# Mutating a minibinder against TsaE

Target, the tRNA threonylcarbamoyladenosine biosynthesis protein TsaE from a Saprospiraceae bacterium: MESDLTFYARESDLDSVAKNILDKMLPPAILLLYGEMGAGKTTFTKAICRALGCEDEASSPSFSIISIYNTSHKLYGIKQVVHMDLFRLRSSAELRELGMEEYLFGDYFCIVEWPDLIKPLLKEQEFVELCIEVQNPELRVFHLKK

Starting binder, 78 residues: PEGRTFASAAEERAYRRRVHRDLVDLQYAAQDALKSGALNEAEARRELFRRFEEIFGGPISPRERRRAGFLFRIVLAQ

The target site is largely helical. Binder helix 1 lies along its charged residues Arg96, Glu97 and Glu102. Binder helix 3 covers target Glu101 and a hydrophobic patch that includes Met100, Leu104, Phe105, Leu121 and Leu122.

All structures and outcomes here are computed predictions, not measurements. Each variant is made from the running best, initially the starting binder, and compared with it. Its mutations carry forward only if it improves the prediction.

## Helix 3 and the binder's tail

Variant 1. F70Y adds a hydroxyl to binder Phe70, which nestles among target Met100, Glu101, Leu104, Phe105, Leu121 and Leu122. Should I prioritize F70Y when choosing which binders to make?

Result: No, deprioritize it; predicted binding falls sharply. The binder can no longer be placed reliably, perhaps because a polar hydroxyl is costly to bury in this mostly hydrophobic pocket.

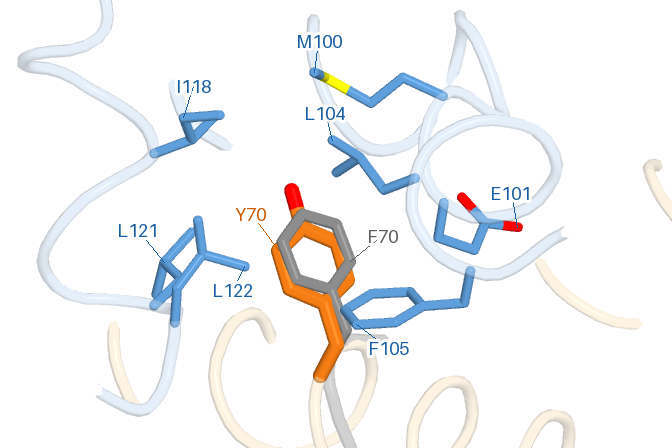
F70Y beside target Met100, Phe105 and Leu121, with the old side chain gray, the new one orange and target residues blue. Throughout, dashed lines are the polar contacts of just the one model drawn; the description keeps to bonds found in a majority of the models.

Variant 2. R66I replaces binder Arg66, which rests against target Phe105 and Glu126. Does the R66I variant enhance binding to the target?

Result: No, it reduces predicted binding. Ile66 keeps Phe105 but loses Glu126, and binder Arg63 loses its hydrogen bond to the Phe105 backbone. A long, positive side chain may suit this acidic rim better.

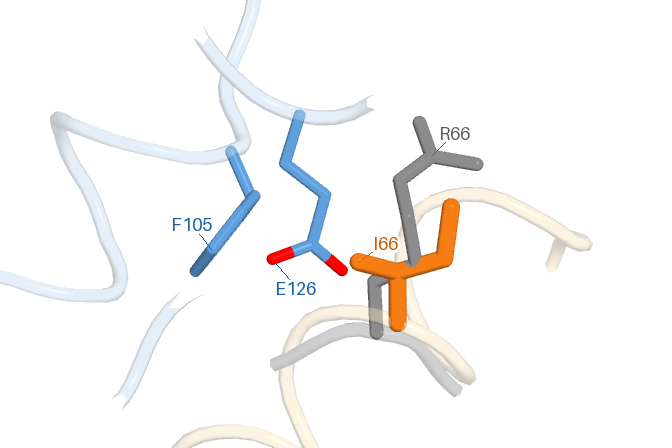
R66I beside target Phe105 and Glu126.

Variant 3. F70W enlarges binder Phe70 within the target's hydrophobic pocket. Does F70W reduce the binder's affinity?

Result: Yes, predicted affinity drops greatly, and no dependable complex emerges. The double ring is probably too bulky for the space.

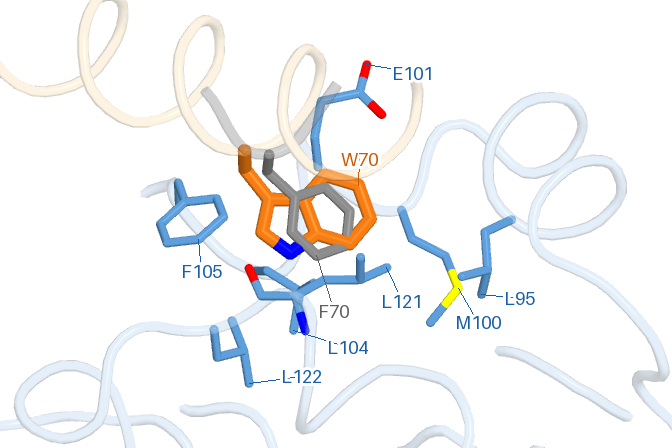
F70W among target Leu95, Met100, Phe105 and Leu121.

Variant 4. Binder Arg63 touches target Phe105 and Gly106, hydrogen-bonds to the Phe105 backbone and forms a salt bridge with Asp107. Should I prioritize R63K?

Result: No particular reason; predicted binding is about the same. Lys63 keeps the salt bridge and the Phe105 contact, suggesting that the lost hydrogen bond and Gly106 contact matter little. Arg63 stays.

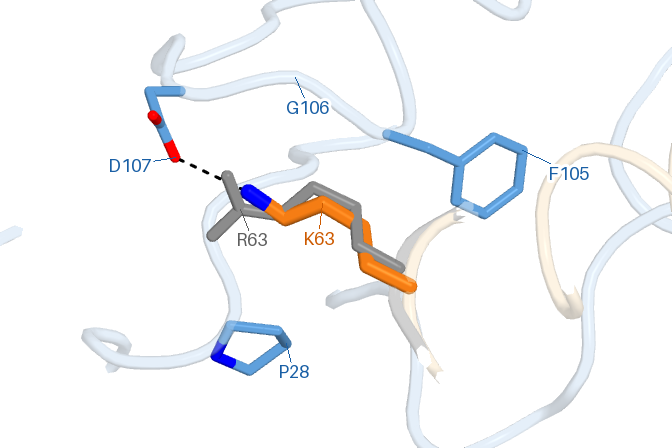
R63K near target Phe105, Gly106 and Asp107.

Variant 5. Binder Arg73 leans on target Leu121 and hydrogen-bonds to its backbone, close to the similarly charged Lys123. Does the R73I variant enhance binding?

Result: No, it greatly reduces predicted binding, leaving the binder's placement uncertain. Isoleucine removes the charge repulsion, but its side chain cannot form the hydrogen bond, which may matter more.

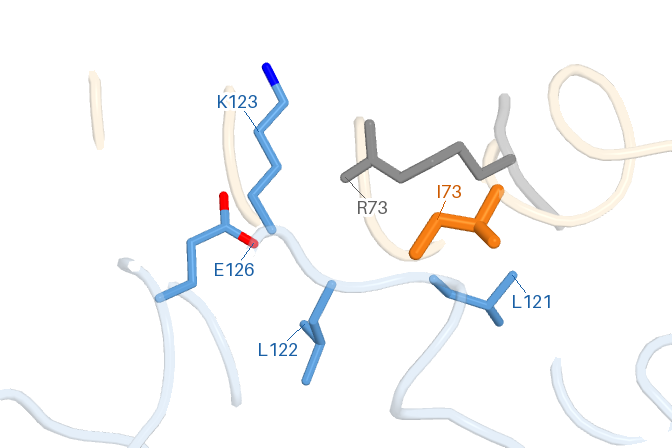
R73I, laid onto the earlier design's pose, near target Leu121, Lys123 and Glu126.

Variant 6. Binder Gln78, at the end of the chain, lies against target Ala93 and Arg96. Does Q78R reduce affinity?

Result: No, predicted affinity seems steady. Arg78 only grazes target Ser92, so the tail's original contacts appear dispensable in this design. Gln78 stays.

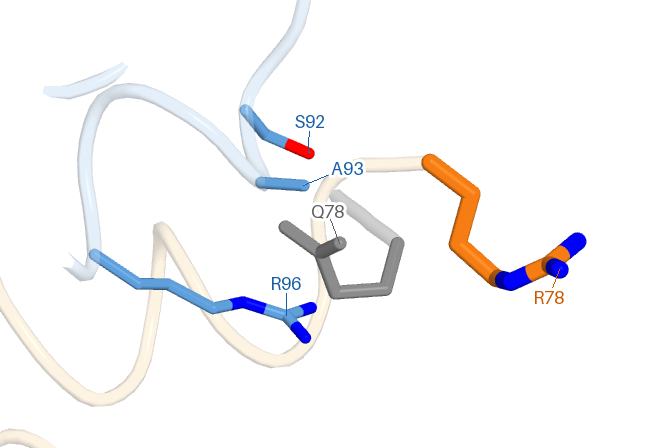
Q78R near target Ser92, Ala93 and Arg96.

Variant 7. E11D shortens binder Glu11, which has no lasting target contact, and L71I reshapes binder Leu71, which touches target Glu101. Should I prioritize this pair?

Result: No, deprioritize it; predicted binding falls. Ile71 still touches Glu101, but other contacts shift. Binder Tyr28 loses its hydrogen bond to target Glu97, binder Ile74 trades target Leu95 for Leu121, and the tail leaves target Ala93. A new salt bridge from binder Arg73 to target Glu126 apparently does not compensate. Neither mutation can be blamed alone.

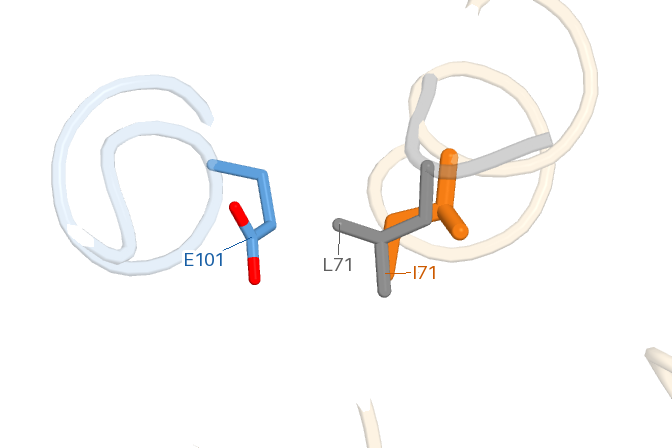
L71I beside target Glu101.

## The charged edges at target Arg96 and Asp107

Variant 8. Binder Gln31 hydrogen-bonds to target Arg96. Does the Q31E variant enhance binding?

Result: Yes, it enhances predicted binding and becomes the running best. Glu31 forms a salt bridge with Arg96, probably adding charge attraction with little change in shape.

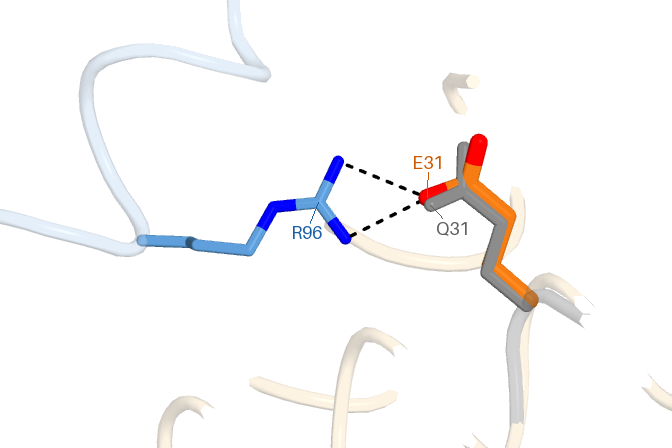
Q31E beside target Arg96.

Variant 9. V24H replaces binder Val24, which brushes target Arg96 and Glu97. R63Y replaces binder Arg63, which touches target Phe105 and Gly106 and pairs with Asp107. Do these mutations reduce affinity?

Result: Yes, predicted affinity decreases. His24 gains a hydrogen bond to Glu97, but Tyr63 keeps only Phe105, and binder Ile74 loses target Leu95. The missing salt bridge is a plausible cause, though the two mutations are not separated.

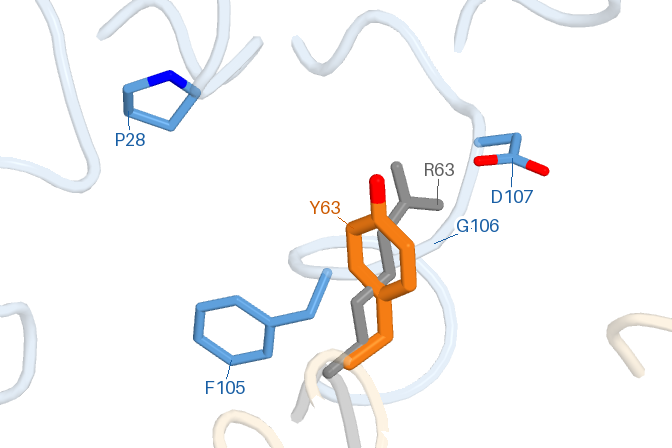
R63Y near target Phe105, Gly106 and Asp107.

Variant 10. Q27I changes binder Gln27, which lies against target Arg96. E41V changes binder Glu41 on helix 2, which has no stable target contact. Should I prioritize this pair?

Result: Yes, prioritize it; predicted binding rises, and both mutations join the running best. Ile27 still meets Arg96, and binder Glu31 and Ile74 now press against that arginine too. Isoleucine may suit its hydrocarbon stem, but an indirect effect of Val41 is also possible.

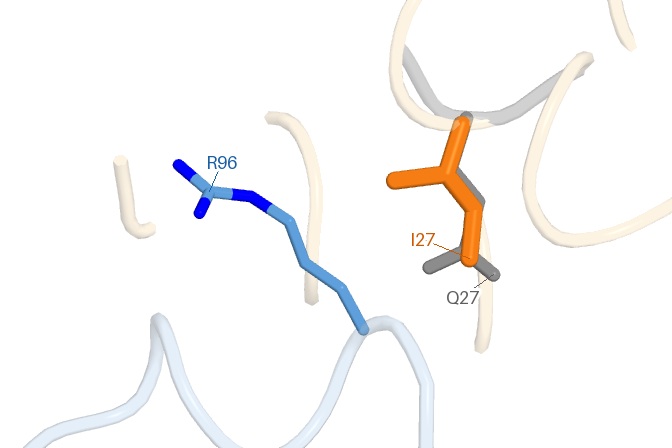
Q27I beside target Arg96.

## Around target Glu101 and Leu121

Variant 11. L71I now comes alone, at the binder leucine touching target Glu101. Does it reduce affinity?

Result: No, predicted affinity seems steady, and Leu71 stays. Ile71 keeps the contact, while added contacts elsewhere with target Ser92, Glu97 and Glu126 bring no clear benefit. This casts suspicion on E11D in variant 7, although the running best has changed since then.

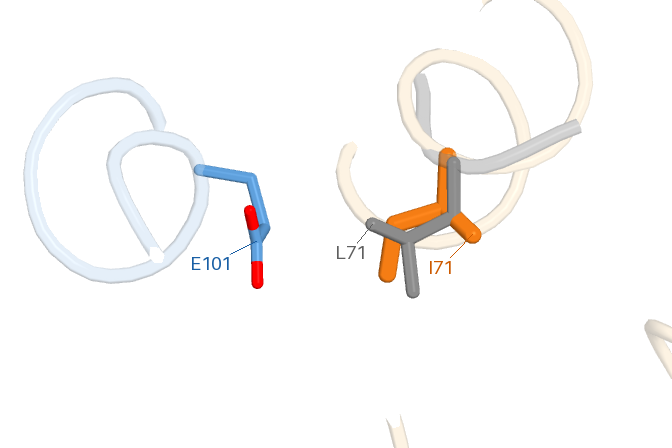
L71I next to target Glu101.

Variant 12. I27E puts an acid where binder Ile27 meets target Arg96, and F70M puts a flexible chain where binder Phe70 fills the hydrophobic pocket. Does this variant enhance binding?

Result: No, it sharply reduces predicted binding, and no reliable arrangement is found. Losing the aromatic ring is a likely cause, given the other mutations at position 70, but Glu27 may contribute.

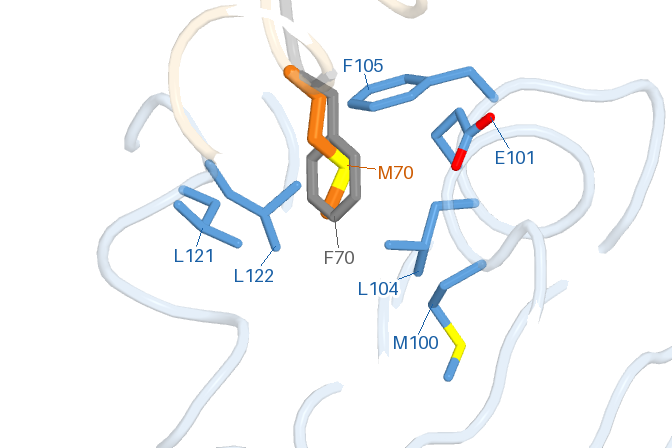
F70M among target Met100, Leu104, Phe105 and Leu121.

Variant 13. Binder Arg73 still rests on target Leu121 and hydrogen-bonds to its backbone. Does R73V reduce affinity?

Result: Yes, predicted affinity decreases greatly. Val73 touches Leu121 without the hydrogen bond. Binder Arg66 takes that bond over but approaches the positive target Lys123, while binder Arg63 leaves target Phe105 and the tail releases target Arg96. As with R73I, a short, branched hydrophobe seems unable to replace arginine's reach and polar tip.

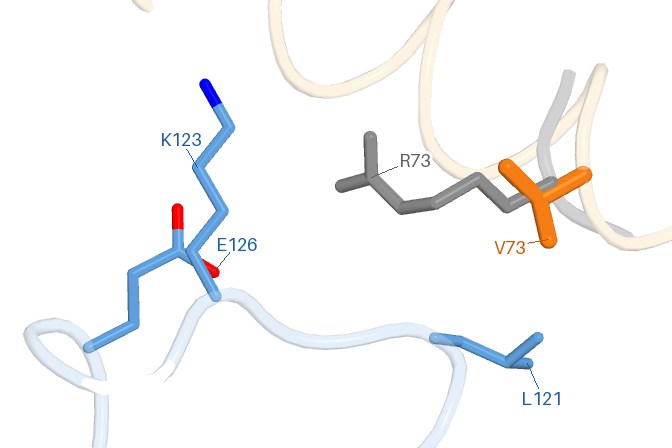
R73V near target Leu121, Lys123 and Glu126.

Variant 14. I74V trims binder Ile74, which contacts target Leu95 and Arg96. Q78W enlarges binder Gln78, which touches target Ala93 and Arg96 and now hydrogen-bonds to Ser92 and Arg96. Should I prioritize this pair?

Result: No, deprioritize it; predicted binding falls steeply. Both new side chains merely skim the target, and binder Glu31 sits less snugly against Arg96. Since Q78R is tolerated in an earlier design, valine's shorter reach may matter more, but neither mutation is tested alone.

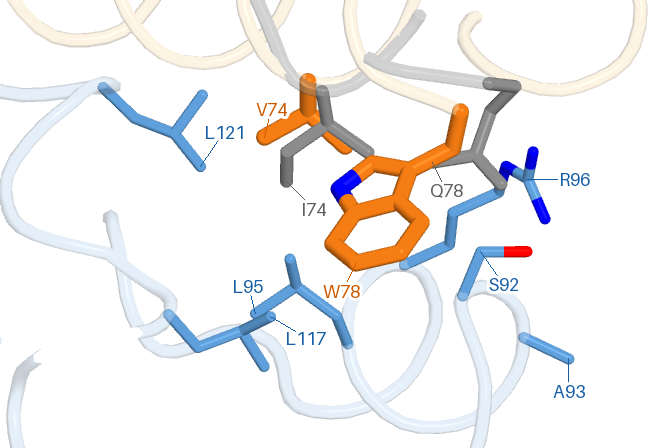
I74V and Q78W near target Ser92, Leu95, Arg96 and Leu121.

Variant 15. L71Q puts a polar amide where binder Leu71 touches target Glu101. Does this variant enhance binding?

Result: No, it greatly reduces predicted binding, with no trustworthy model of the complex. Leucine and isoleucine probably cover the hydrocarbon part of Glu101, a role that suits glutamine poorly. A charged target residue does not always call for a polar neighbor.

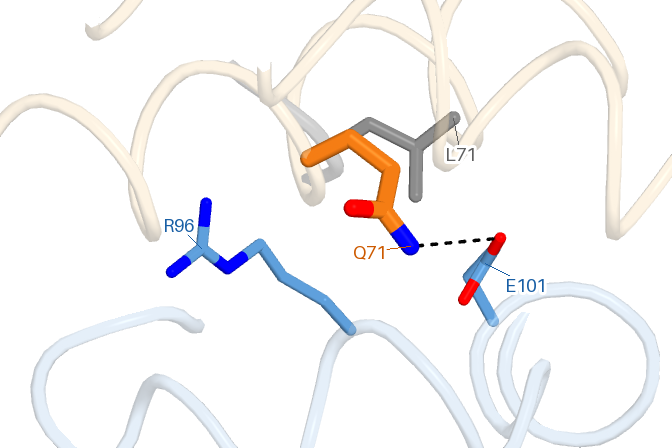
L71Q near target Arg96 and Glu101.

## Target Phe105 and its surroundings

Variant 16. F70Y returns on the current running best, where binder Phe70 occupies the same hydrophobic pocket. Does it reduce affinity here?

Result: Yes, predicted affinity decreases, though less severely than in variant 1. Tyr70 stays in the pocket but loses target Met100, and binder Ile74 loses target Arg96. The mutations adopted since may help the complex tolerate a hydroxyl that remains unfavorable.

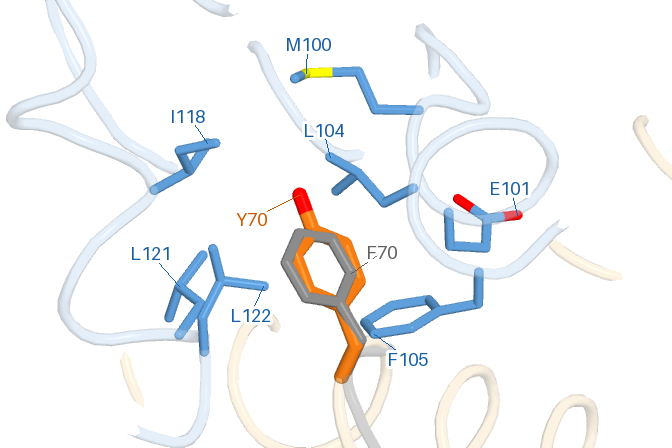
F70Y among target Met100, Phe105, Ile118 and Leu121.

Variant 17. L48F enlarges binder Leu48 on helix 2, which makes no regular target contact. R66K changes binder Arg66, which rests on target Phe105. Should I prioritize this pair?

Result: Yes, prioritize it; predicted binding rises, making this the running best. Lys66 keeps Phe105, and Phe48 stays off the target. Binder Phe70 now reaches target Ile118 and binder Tyr28 settles against target Glu97, although binder Arg63 and Ile74 lose target Phe105 and Arg96, respectively. The helices may seat better, but the credit cannot be assigned to either mutation.

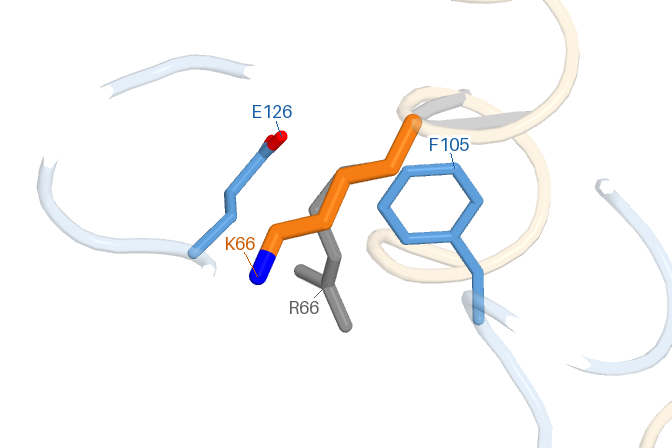
R66K beside target Phe105 and Glu126.

Variant 18. R63E reverses the charge of binder Arg63, which pairs with target Asp107. R67I replaces binder Arg67, which spans target Glu101, Glu102 and Phe105 and forms a salt bridge with Glu101. Does this variant enhance binding?

Result: No, it sharply reduces predicted binding, and the binder finds no convincing position. Removing both positive charges and adding an acid probably works against this negative surface.

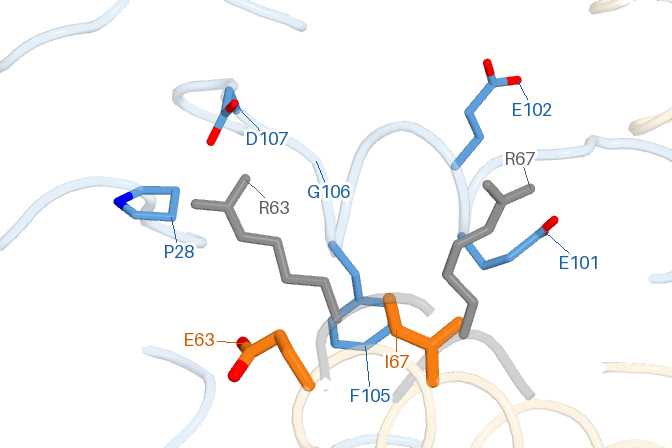
R63E and R67I, laid onto the earlier design's pose, near target Glu101, Glu102, Phe105 and Asp107.

Variant 19. K66L removes the charge of binder Lys66, against target Phe105, and L71A shrinks binder Leu71, against target Glu101. Do these mutations reduce affinity?

Result: Yes, predicted affinity decreases. Leu66 keeps Phe105, but Ala71 no longer reaches Glu101, and binder Arg67 loses its salt bridge there. New contacts, including binder Leu23 with Glu101 and binder Arg73 with target Glu126, seem not to make up the difference. Either mutation could be responsible.

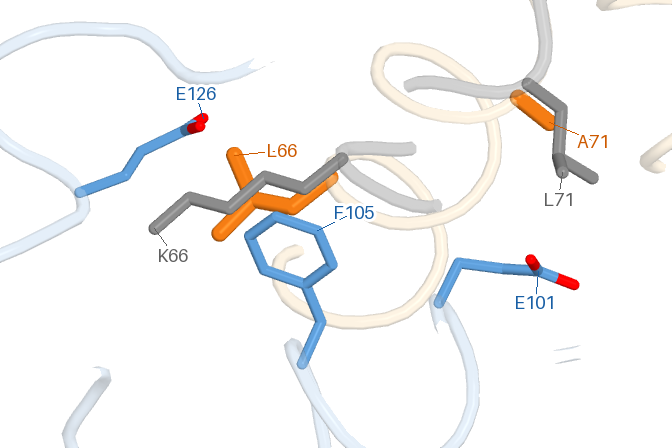
K66L and L71A near target Glu101, Phe105 and Glu126.

## The whole interface

The overall best is variant 17, carrying Q27I, Q31E, E41V, L48F and R66K. Its interface is modelled with confidence, and it is predicted to bind far better than the starting binder.

Final binder: PEGRTFASAAEERAYRRRVHRDLVDLIYAAEDALKSGALNVAEARREFFRRFEEIFGGPISPRERKRAGFLFRIVLAQ

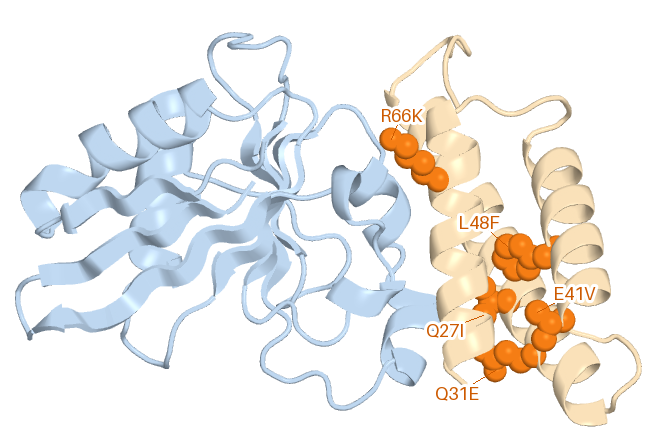
The final complex, with the target pale blue, the binder pale orange and the side chains that differ from the start as orange spheres.

At the center, the predictions favor phenylalanine at binder position 70 in the target's hydrophobic pocket, leucine or isoleucine at 71 against target Glu101, and arginine at 73 to reach the backbone of target Leu121. Keeping binder Ile74 against target Leu95 also looks prudent, though the evidence comes from a paired mutation.

At the edges, they favor complementary charges: glutamate at binder position 31 for target Arg96, arginine or lysine at 63 for target Asp107, and a long, positive side chain at 66 beside target Phe105. Paired mutations give weaker support to binder Arg67 against target Glu101 and binder Ile27 against target Arg96.

The predictions disfavor tyrosine or tryptophan at binder position 70, glutamine at 71, branched hydrophobes at 73, isoleucine at 66, and combinations that remove the salt bridges to the target's acidic rim.